# A nanobody against a rhodanese-like domain

One glutamine, set in a helix near the end of the chain, was the landmark of this site: three residues of the starting nanobody met it at once. The target was a rhodanese-like domain-containing protein from Actinomycetota. All structures and binding effects here were inferred by computation, and none was observed experimentally.

Target sequence: MIIDVRTPEEFAAGYLDGAVLIDFKNPSFDAEIAKLDTTASYIVYCRSGNRSAQAAERMREVGITDITDLGSLENASAQTGVAIVQG

Starting nanobody: QVQLVETGGGLVQAGGSLRLSCAASGNDFNIFYRGWYRQAPGKQRELVAAILRDGRTNYADSVQGRFTISRDNAKNAVYLQMNSLTPEDTAVYFCNAKGFRGSGYTEAGNYWGQGTQVTVSS

Here is the predicted structure of the unmutated complex.
Amino acid sequence: MIIDVRTPEEFAAGYLDGAVLIDFKNPSFDAEIAKLDTTASYIVYCRSGNRSAQAAERMREVGITDITDLGSLENASAQTGVAIVQG
Amino acid sequence: QVQLVETGGGLVQAGGSLRLSCAASGNDFNIFYRGWYRQAPGKQRELVAAILRDGRTNYADSVQGRFTISRDNAKNAVYLQMNSLTPEDTAVYFCNAKGFRGSGYTEAGNYWGQGTQVTVSS
């Protein structure tokens, strides 16, 4: 599962194809990640890597152990080969 | 499908070294991530080291400076050089590969080896 932790405005400007938006700055962020399947595999990215690193730490705190932080949207696309799309 | 086979595990004395190998075979997933994880009895599986397509590496704090992940793209293999081993490193070590395939690379793949036991005696 690919998670975009940026703002809705950033997401609207382009996102990794198939990514789900869970905004790290939203007060509900911790509640949303608590709903995730802790046995699944996650890829996390943001704009520059700062929010994705913090998001990954919070996901580990709720018991998720298989998290790949790819930093920026552009790096995540380059590493995975998954396209950047607009919705 | 991707098949992963770990080798190199065994019994070693504290302070010693081991080198784990993970050979990948199978098909055409666009693998972007190779990792080593470990699981000690009664504990959750944890990341030890990972290497991305561009060669960037990531290490758990507990192994930083002692373990080195490397790869050989020609052999489709990754390695974990483990130095200065302590009894706390005793675990089953699993290799992992993550990738995408299909049109637009939207089909996710997450593959695990069967694990190899590493036992460090005091």

Numbering runs sequentially along each chain and follows no antibody scheme. The landmark was the target's Gln79, and the site stretched across neighboring strands to a loop at Asp17. In each trial, a script mutated the reference, meaning the best nanobody so far.

## Around the Gln79 helix

Trial 1 changed asparagine 30 to arginine, arginine 56 to serine and glycine 102 to arginine. Asn30 had hydrogen-bonded to the backbone of the target's Thr80, Arg56 had grazed Asn75 and Gln79, and Gly102 had no steady contact. Predicted binding went up, making this the reference. Arg30 only brushed Thr80 and Gly81, and the other two made no lasting contact, leaving the gain unexplained.

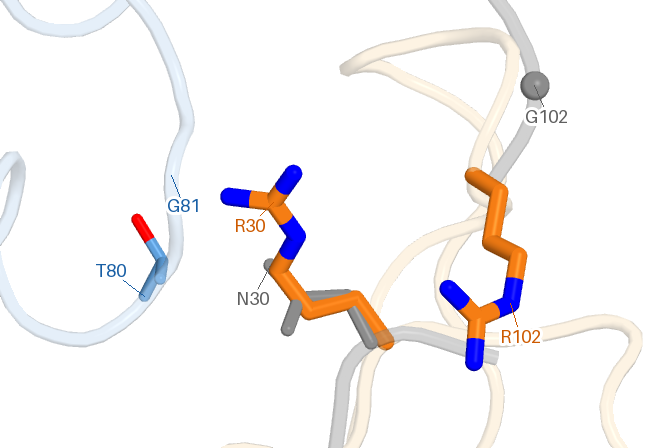
Asparagine 30 to arginine and glycine 102 to arginine near the target's Thr80 and Gly81, with old side chains gray, new ones orange and target residues blue. These views use one predicted model apiece and draw its polar contacts as dashes; the text counts only contacts that most of the models share.

Trial 2 changed arginine 30 to threonine, arginine 53 to histidine and alanine 108 to valine. Arg30 had brushed the target's Thr80 and Gly81, Arg53 had bonded to Gln79 through its backbone, and Ala108 had no steady partner. This nanobody was expected to bind far less avidly than the reference and was dropped. It could not be placed reliably on the target, so the cause stayed unclear.

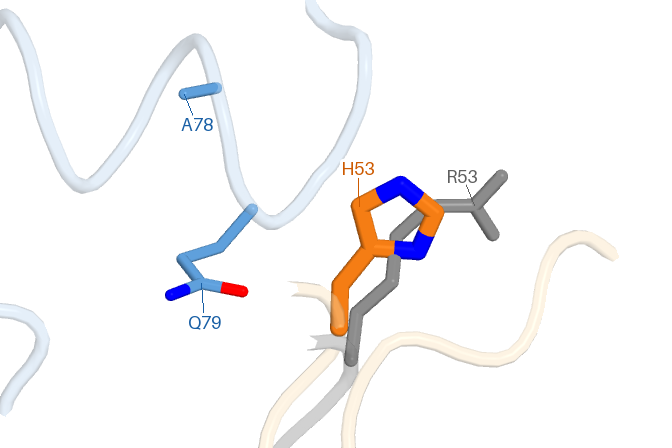
Arginine 53 to histidine beside the target's Ala78 and Gln79.

## CDR3 and the strands

Trial 3 changed phenylalanine 100 to valine, threonine 106 to glycine and alanine 108 to valine. Phe100 had rested on the target's Ile2, Ile43, Thr80 and Val82, while the other two had no steady contacts. With these mutations, the modelled hold tightened greatly, and all were kept. Val100 retained Thr80 and Val82, Val108 settled against Met1, Ser41 and Ile43, and Gly106 approached Met1, Ile2 and Gly18. The binder's Lys98 also gained a hydrogen bond to Thr68. Removing bulk may have let CDR3 lie closer to the strands. Val108 had also appeared in trial 2, so it was no guarantee by itself.

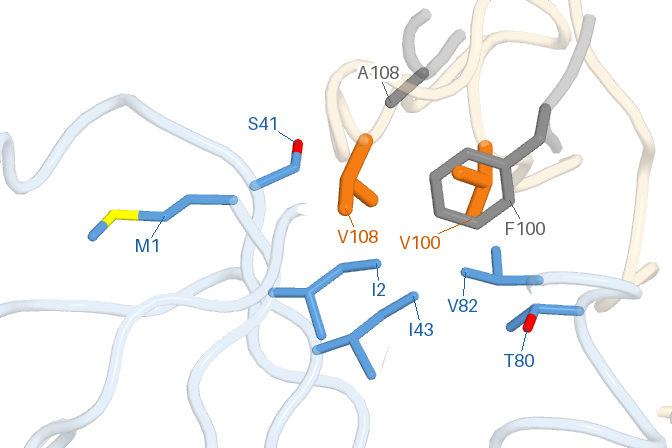
Phenylalanine 100 to valine and alanine 108 to valine among the target's Met1, Ile2, Ser41, Ile43, Thr80 and Val82.

Trial 4 changed arginine 34 to methionine and serine 103 to glutamate, neither of which had been in steady contact. Computed binding rose, and the pair joined the reference. Neither new residue engaged the target, but the binder's Phe32 regained Gln79 and Leu52 regained Leu70, contacts lost in trial 3. The effect was probably indirect, perhaps through loop shape or reduced positive charge.

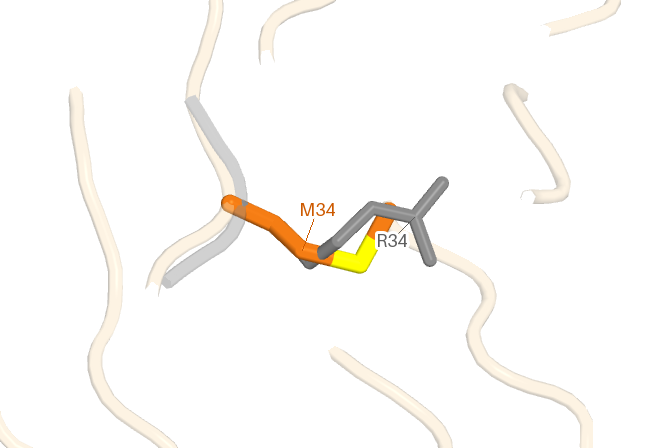
Arginine 34 to methionine, with no target residue close enough to draw.

## The helix and the sheet beside it

Trial 5 changed arginine 30 to aspartate, aspartate 54 to glutamate and serine 56 to lysine. By now Arg30 bonded to the backbone of the target's Gln79 and Thr80 and lay against Thr80 and Gly81. Asp54 held Gln79 through backbone and side chain, and Ser56 grazed it. The variant was predicted to bind far less avidly and was discarded. Asp30 hardly reached Thr80, Glu54 touched Ala78 and Gln79 but lost the side-chain bond, and Lys56 found no partner. Exposed carbonyls at a helix end generally favor a positive neighbor, so the charge reversal at position 30 may have contributed.

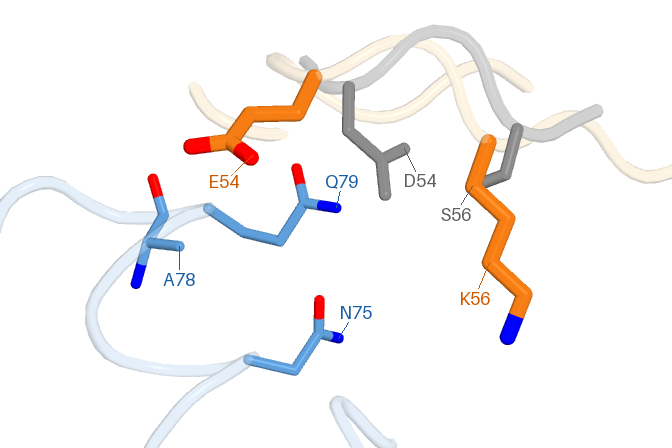
Aspartate 54 to glutamate and serine 56 to lysine near the target's Asn75, Ala78 and Gln79.

Trial 6 changed phenylalanine 32 to tyrosine and lysine 98 to asparagine. Phe32 had nestled among the target's Ile43, Thr68, Leu70, Gln79 and Thr80, and Lys98 had formed a salt bridge with Asp66 and a hydrogen bond with Thr68. The predicted hold loosened sharply, leaving the reference unchanged. No trustworthy pose emerged. A hydroxyl in a largely greasy patch and the loss of a charge pair were both plausible costs.

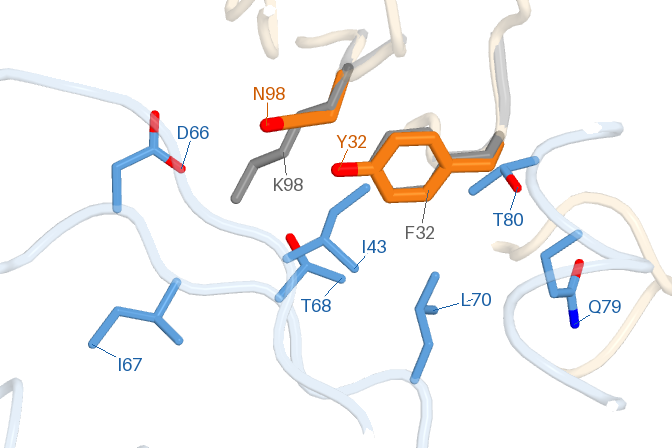
Phenylalanine 32 to tyrosine and lysine 98 to asparagine, overlaid on the reference pose near the target's Ile43, Asp66, Thr68 and Leu70.

Trial 7 changed leucine 52 to tyrosine, tyrosine 105 to tryptophan and valine 108 to phenylalanine. Leu52 had touched the target's Leu70 and Gln79, Tyr105 had touched Asp17, and Val108 had covered Met1, Ser41 and Ile43. Predicted binding fell steeply, and none was kept. The binding arrangement was uncertain, though three larger side chains may have crowded the interface.

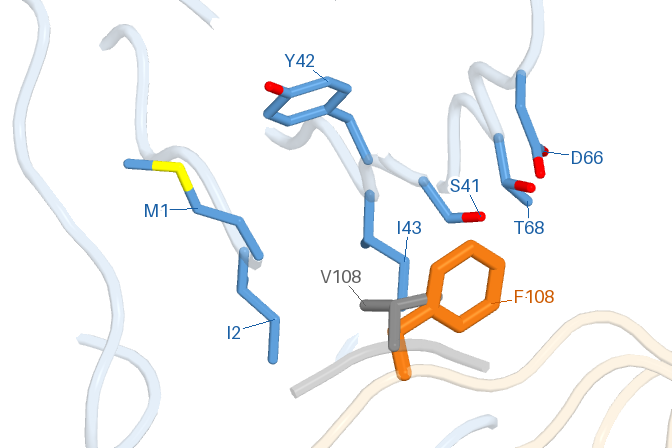
Valine 108 to phenylalanine near the target's Met1, Ser41, Tyr42 and Ile43.

Trial 8 changed arginine 53 to glutamine, aspartate 54 to valine and glycine 106 to phenylalanine. Arg53 and Asp54 had bonded to the target's Gln79, and Gly106 by now paired backbone to backbone with Met1 and Ile2. This design was expected to bind much less avidly and was set aside. Both CDR2 backbone bonds survived, but Val54 could offer no side-chain bond. Phe106 leaned on Ile2, Asp17 and Val82 without the backbone pairing, and the binder's Val100 lost Val82. The ring probably propped CDR3 away from the strand.

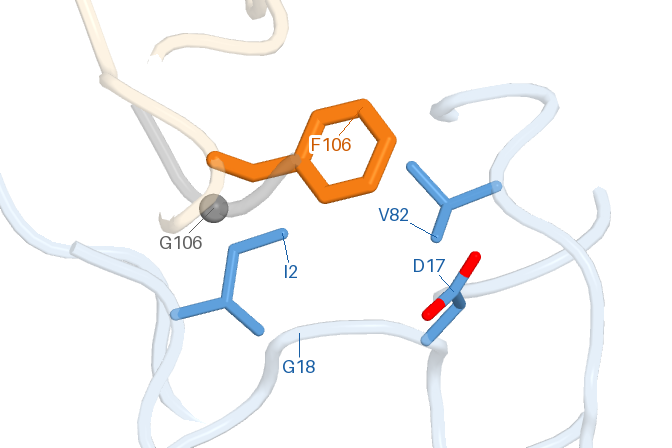
Glycine 106 to phenylalanine beside the target's Ile2, Asp17, Gly18 and Val82.

Trial 9 changed phenylalanine 32 to tryptophan, aspartate 54 to glutamate and lysine 98 to arginine. The old residues had held the target's Ile43–Leu70 patch, Gln79, and Asp66 with Thr68, respectively. The modelled grip weakened greatly, so the reference stood. Trp32 missed Ile43, Glu54 lost steady contact, and Arg98 merely grazed Thr68, with no salt bridge. Each swap preserved chemical character while adding size, suggesting that fit mattered too.

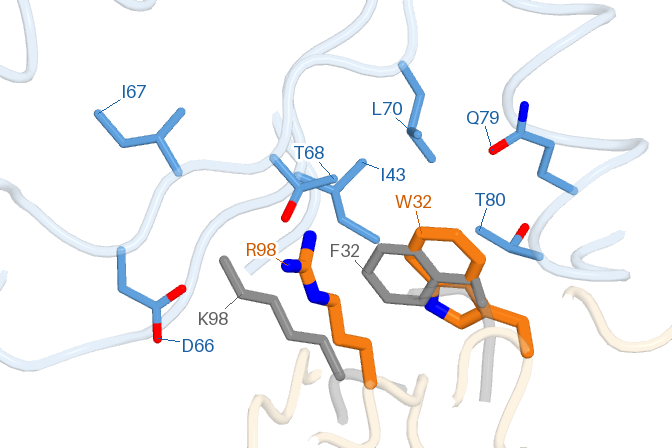
Phenylalanine 32 to tryptophan and lysine 98 to arginine near the target's Ile43, Asp66, Thr68 and Leu70.

Trial 10 changed arginine 30 to serine, aspartate 54 to glutamate and valine 108 to leucine. Arg30 and Asp54 had bonded to the target's helix, and Val108 had sat on Met1, Ser41 and Ile43. Computed binding dropped a long way, and the variant was rejected. Without a dependable pose, the loss could not be traced to particular contacts.

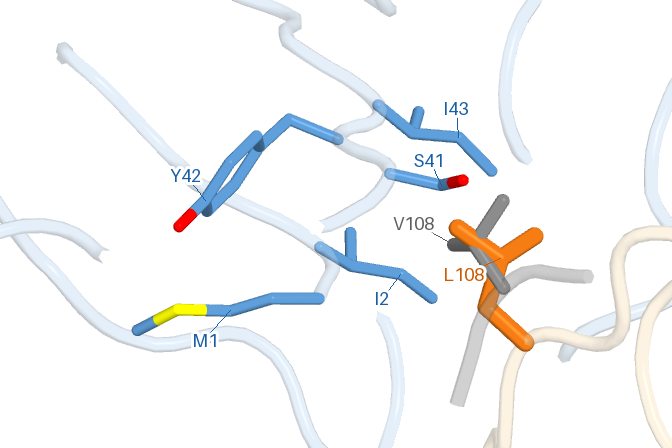
Valine 108 to leucine near the target's Met1, Ile2, Ser41 and Ile43.

## The first strand and the hydrophobic patch

Trial 11 changed serine 56 to asparagine, glutamate 103 to arginine and glycine 106 to serine. Ser56 had skimmed the target's Gln79, Glu103 had no steady contact, and Gly106 had paired with Met1 and Ile2. The nanobody was predicted to bind less avidly and was not retained. Asn56 and Arg103 made no stable contacts, while Ser106 kept only the Met1 bond. Even a small side chain apparently disturbed the pairing, though the other mutations may have mattered.

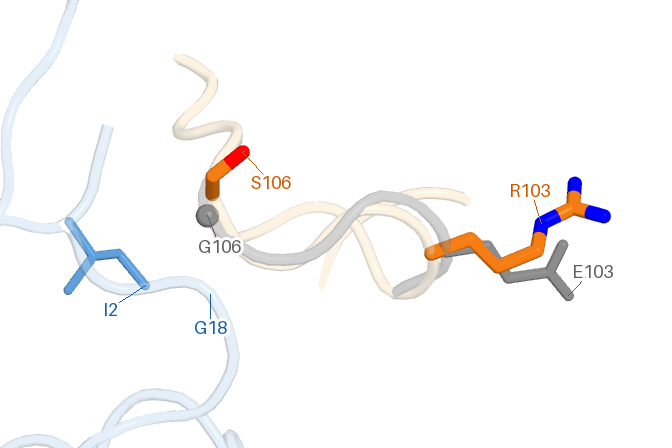
Glycine 106 to serine and glutamate 103 to arginine, with the target's Ile2 and Gly18.

Trial 12 changed tyrosine 105 to tryptophan and valine 108 to leucine. Tyr105 had lain against the target's Asp17, and Val108 against Met1, Ser41 and Ile43. With both present, the predicted hold slackened greatly, and neither was kept. Trp105 still touched Asp17 and Leu108 added Tyr42, but the binder's Gly106 lost its bond to Ile2. Extra bulk on either side of the glycine may have displaced its backbone.

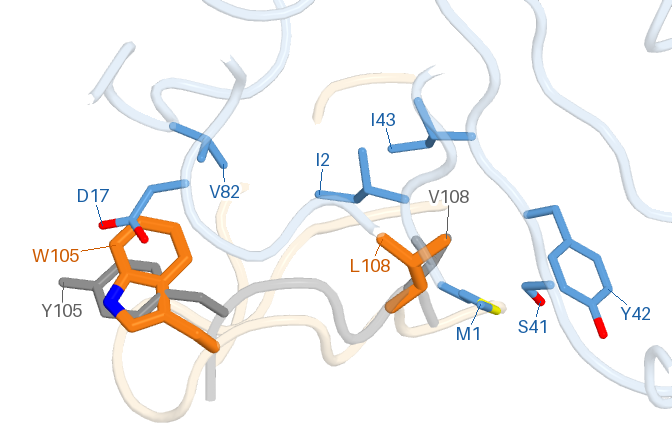
Valine 108 to leucine and tyrosine 105 to tryptophan near the target's Met1, Ile2, Asp17 and Tyr42.

Trial 13 changed arginine 30 to asparagine and phenylalanine 32 to tryptophan. Arg30 had bonded to the backbone of the target's Gln79 and Thr80, and Phe32 had reached from that helix to Ile43. Predicted binding went far down, and the reference stayed. Asn30 bonded only to Thr80, and Trp32 again missed Ile43. The binder's Leu52 lost Leu70, and Arg53 and Asp54 lost their backbone bonds to Gln79, as though the larger ring had shifted CDR2.

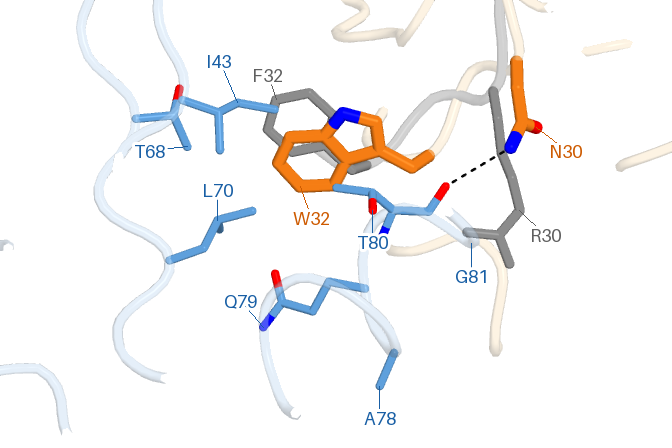
Phenylalanine 32 to tryptophan and arginine 30 to asparagine near the target's Ile43, Leu70, Gln79 and Thr80.

Trial 14 changed phenylalanine 32 to tryptophan and leucine 52 to arginine. Both old residues had touched the target's Leu70 and Gln79, with Phe32 also meeting Ile43, Thr68 and Thr80. This variant was expected to bind less avidly and was passed over. Arg52 gained a hydrogen bond to Gln79 but gave up Leu70, while the binder's Arg30 lost Thr80 and Arg53 lost its bond to Gln79. Every Trp32 variant had missed Ile43, suggesting the ring was too large to seat fully.

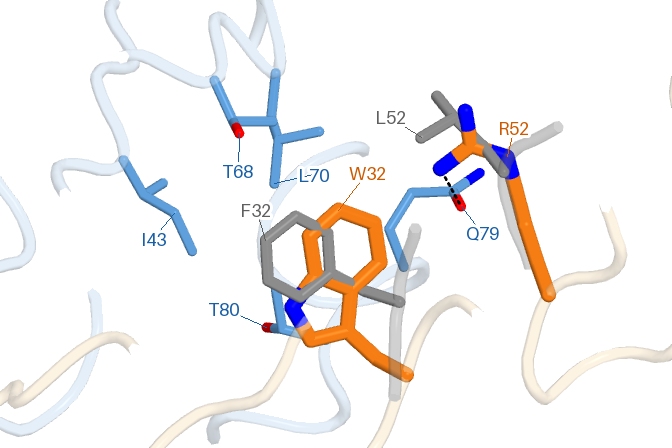
Phenylalanine 32 to tryptophan and leucine 52 to arginine near the target's Ile43, Leu70 and Gln79.

## The Asp17 loop and other polar contacts

Trial 15 changed glycine 104 to serine and tyrosine 105 to threonine. Gly104 had no steady partner, and Tyr105 had rested on the target's Asp17. The modelled hold tightened, and this became the reference. Ser104 took over the Asp17 contact, while Thr105 just brushed Gly18. Small polar residues may have suited this acidic loop better than an aromatic ring.

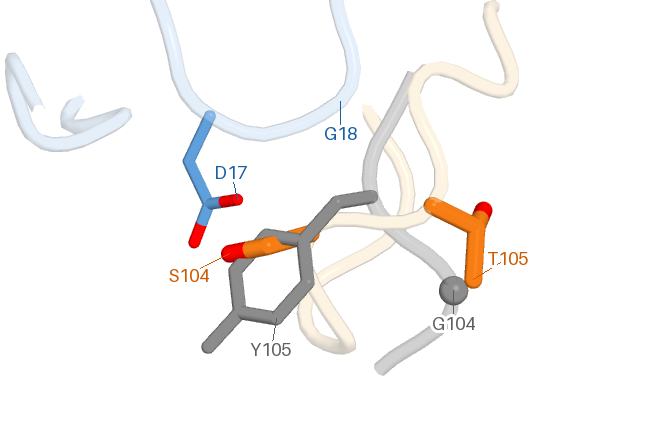
Tyrosine 105 to threonine and glycine 104 to serine beside the target's Asp17 and Gly18.

Trial 16 changed aspartate 54 to threonine and serine 104 to tyrosine. Asp54 had bonded to the target's Gln79, and Ser104 had touched Asp17. Predicted binding stayed about level, so the reference was retained. Thr54 preserved the backbone and side-chain bonds to Gln79 and added contact with Ala78. Tyr104 left Asp17, and the binder's Arg30 lost its bonds to the helix. Gains and losses may have cancelled, but position 54 seemed to need a short hydrogen-bonding group more than a charge.

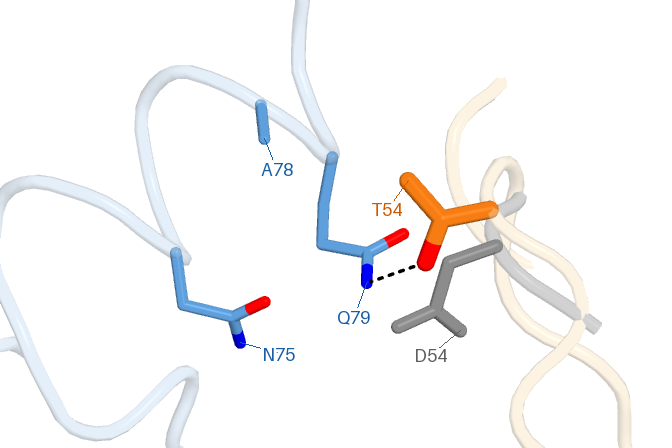
Aspartate 54 to threonine near the target's Asn75, Ala78 and Gln79.

Trial 17 changed lysine 98 to tyrosine and glutamate 107 to proline. Lys98 had engaged the target's Asp66 and Thr68, and Glu107 had grazed Met1. The design was predicted to bind far less avidly and was abandoned. Its position on the target was unresolved. Tyrosine could not form the salt bridge, and proline may have distorted the backbone beside the binder's Gly106.

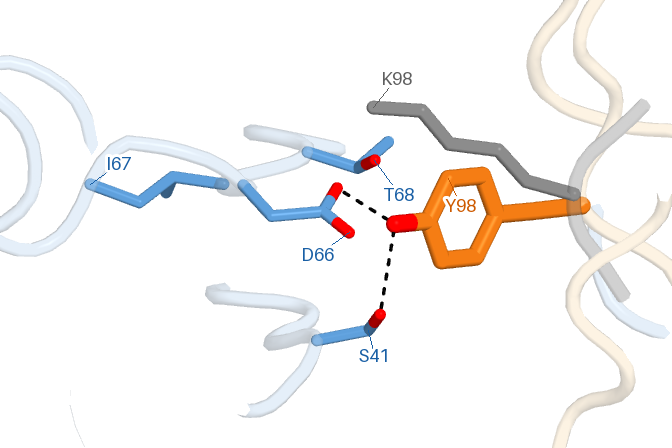
Lysine 98 to tyrosine near the target's Ser41, Asp66, Ile67 and Thr68.

Trial 18 changed leucine 52 to isoleucine and threonine 105 to glutamine. Leu52 had spanned the target's Leu70 and Gln79, and Thr105 had skimmed Gly18. The computed hold loosened markedly, and neither mutation was kept. Gln105 gained a hydrogen bond to Asp17, but Ile52 touched only Gln79. Isoleucine branches closer to the backbone and perhaps could not reach Leu70, though the two effects were not separated.

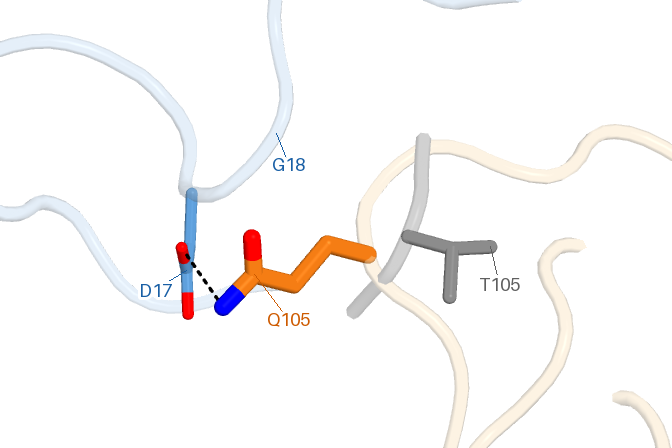
Threonine 105 to glutamine beside the target's Asp17 and Gly18.

## What this target wants

The best design came from trial 15 and carried the mutations of trials 1, 3, 4 and 15. It was predicted to bind far better than the start, with a confidently modelled interface.

Final nanobody: QVQLVETGGGLVQAGGSLRLSCAASGNDFRIFYMGWYRQAPGKQRELVAAILRDGSTNYADSVQGRFTISRDNAKNAVYLQMNSLTPEDTAVYFCNAKGVRRESTGEVGNYWGQGTQVTVSS

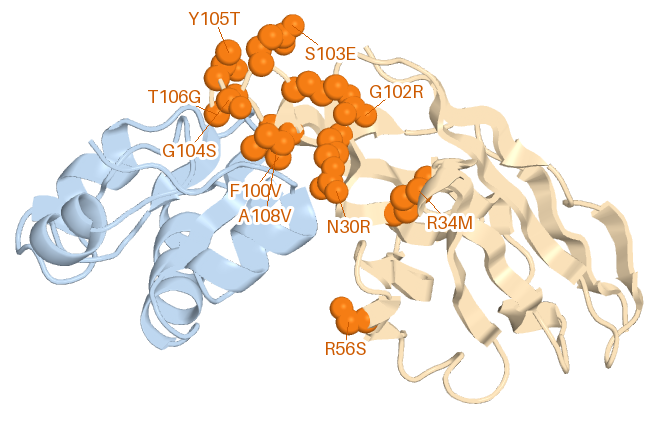
The final complex, with the target pale blue, the nanobody pale orange and side chains that differ from the start as orange spheres.

Mutations always came in groups, so preferences at single positions remain inferences. At the target's Gln79 helix, the predictions favored a long, positive arginine at binder position 30, backbone hydrogen bonds from positions 53 and 54, and a short polar side chain at 54, either aspartate or threonine. On the hydrophobic patch, they favored phenylalanine at 32 to reach Ile43 and leucine at 52 to reach Leu70. The target's Asp66 was best served by lysine at 98, with the binder's Asn110 adding a hydrogen bond.

Along CDR3, the predictions favored compact residues: valines at 100 and 108, glycine at 106 for backbone pairing with the target's Met1 and Ile2, and serine and threonine at 104 and 105 beside Asp17. They argued against larger side chains at 32, 106 and 108, glutamate at 54, and replacing Lys98. An added contact rarely seemed to help when it came at the cost of backbone hydrogen bonds or snug hydrophobic packing.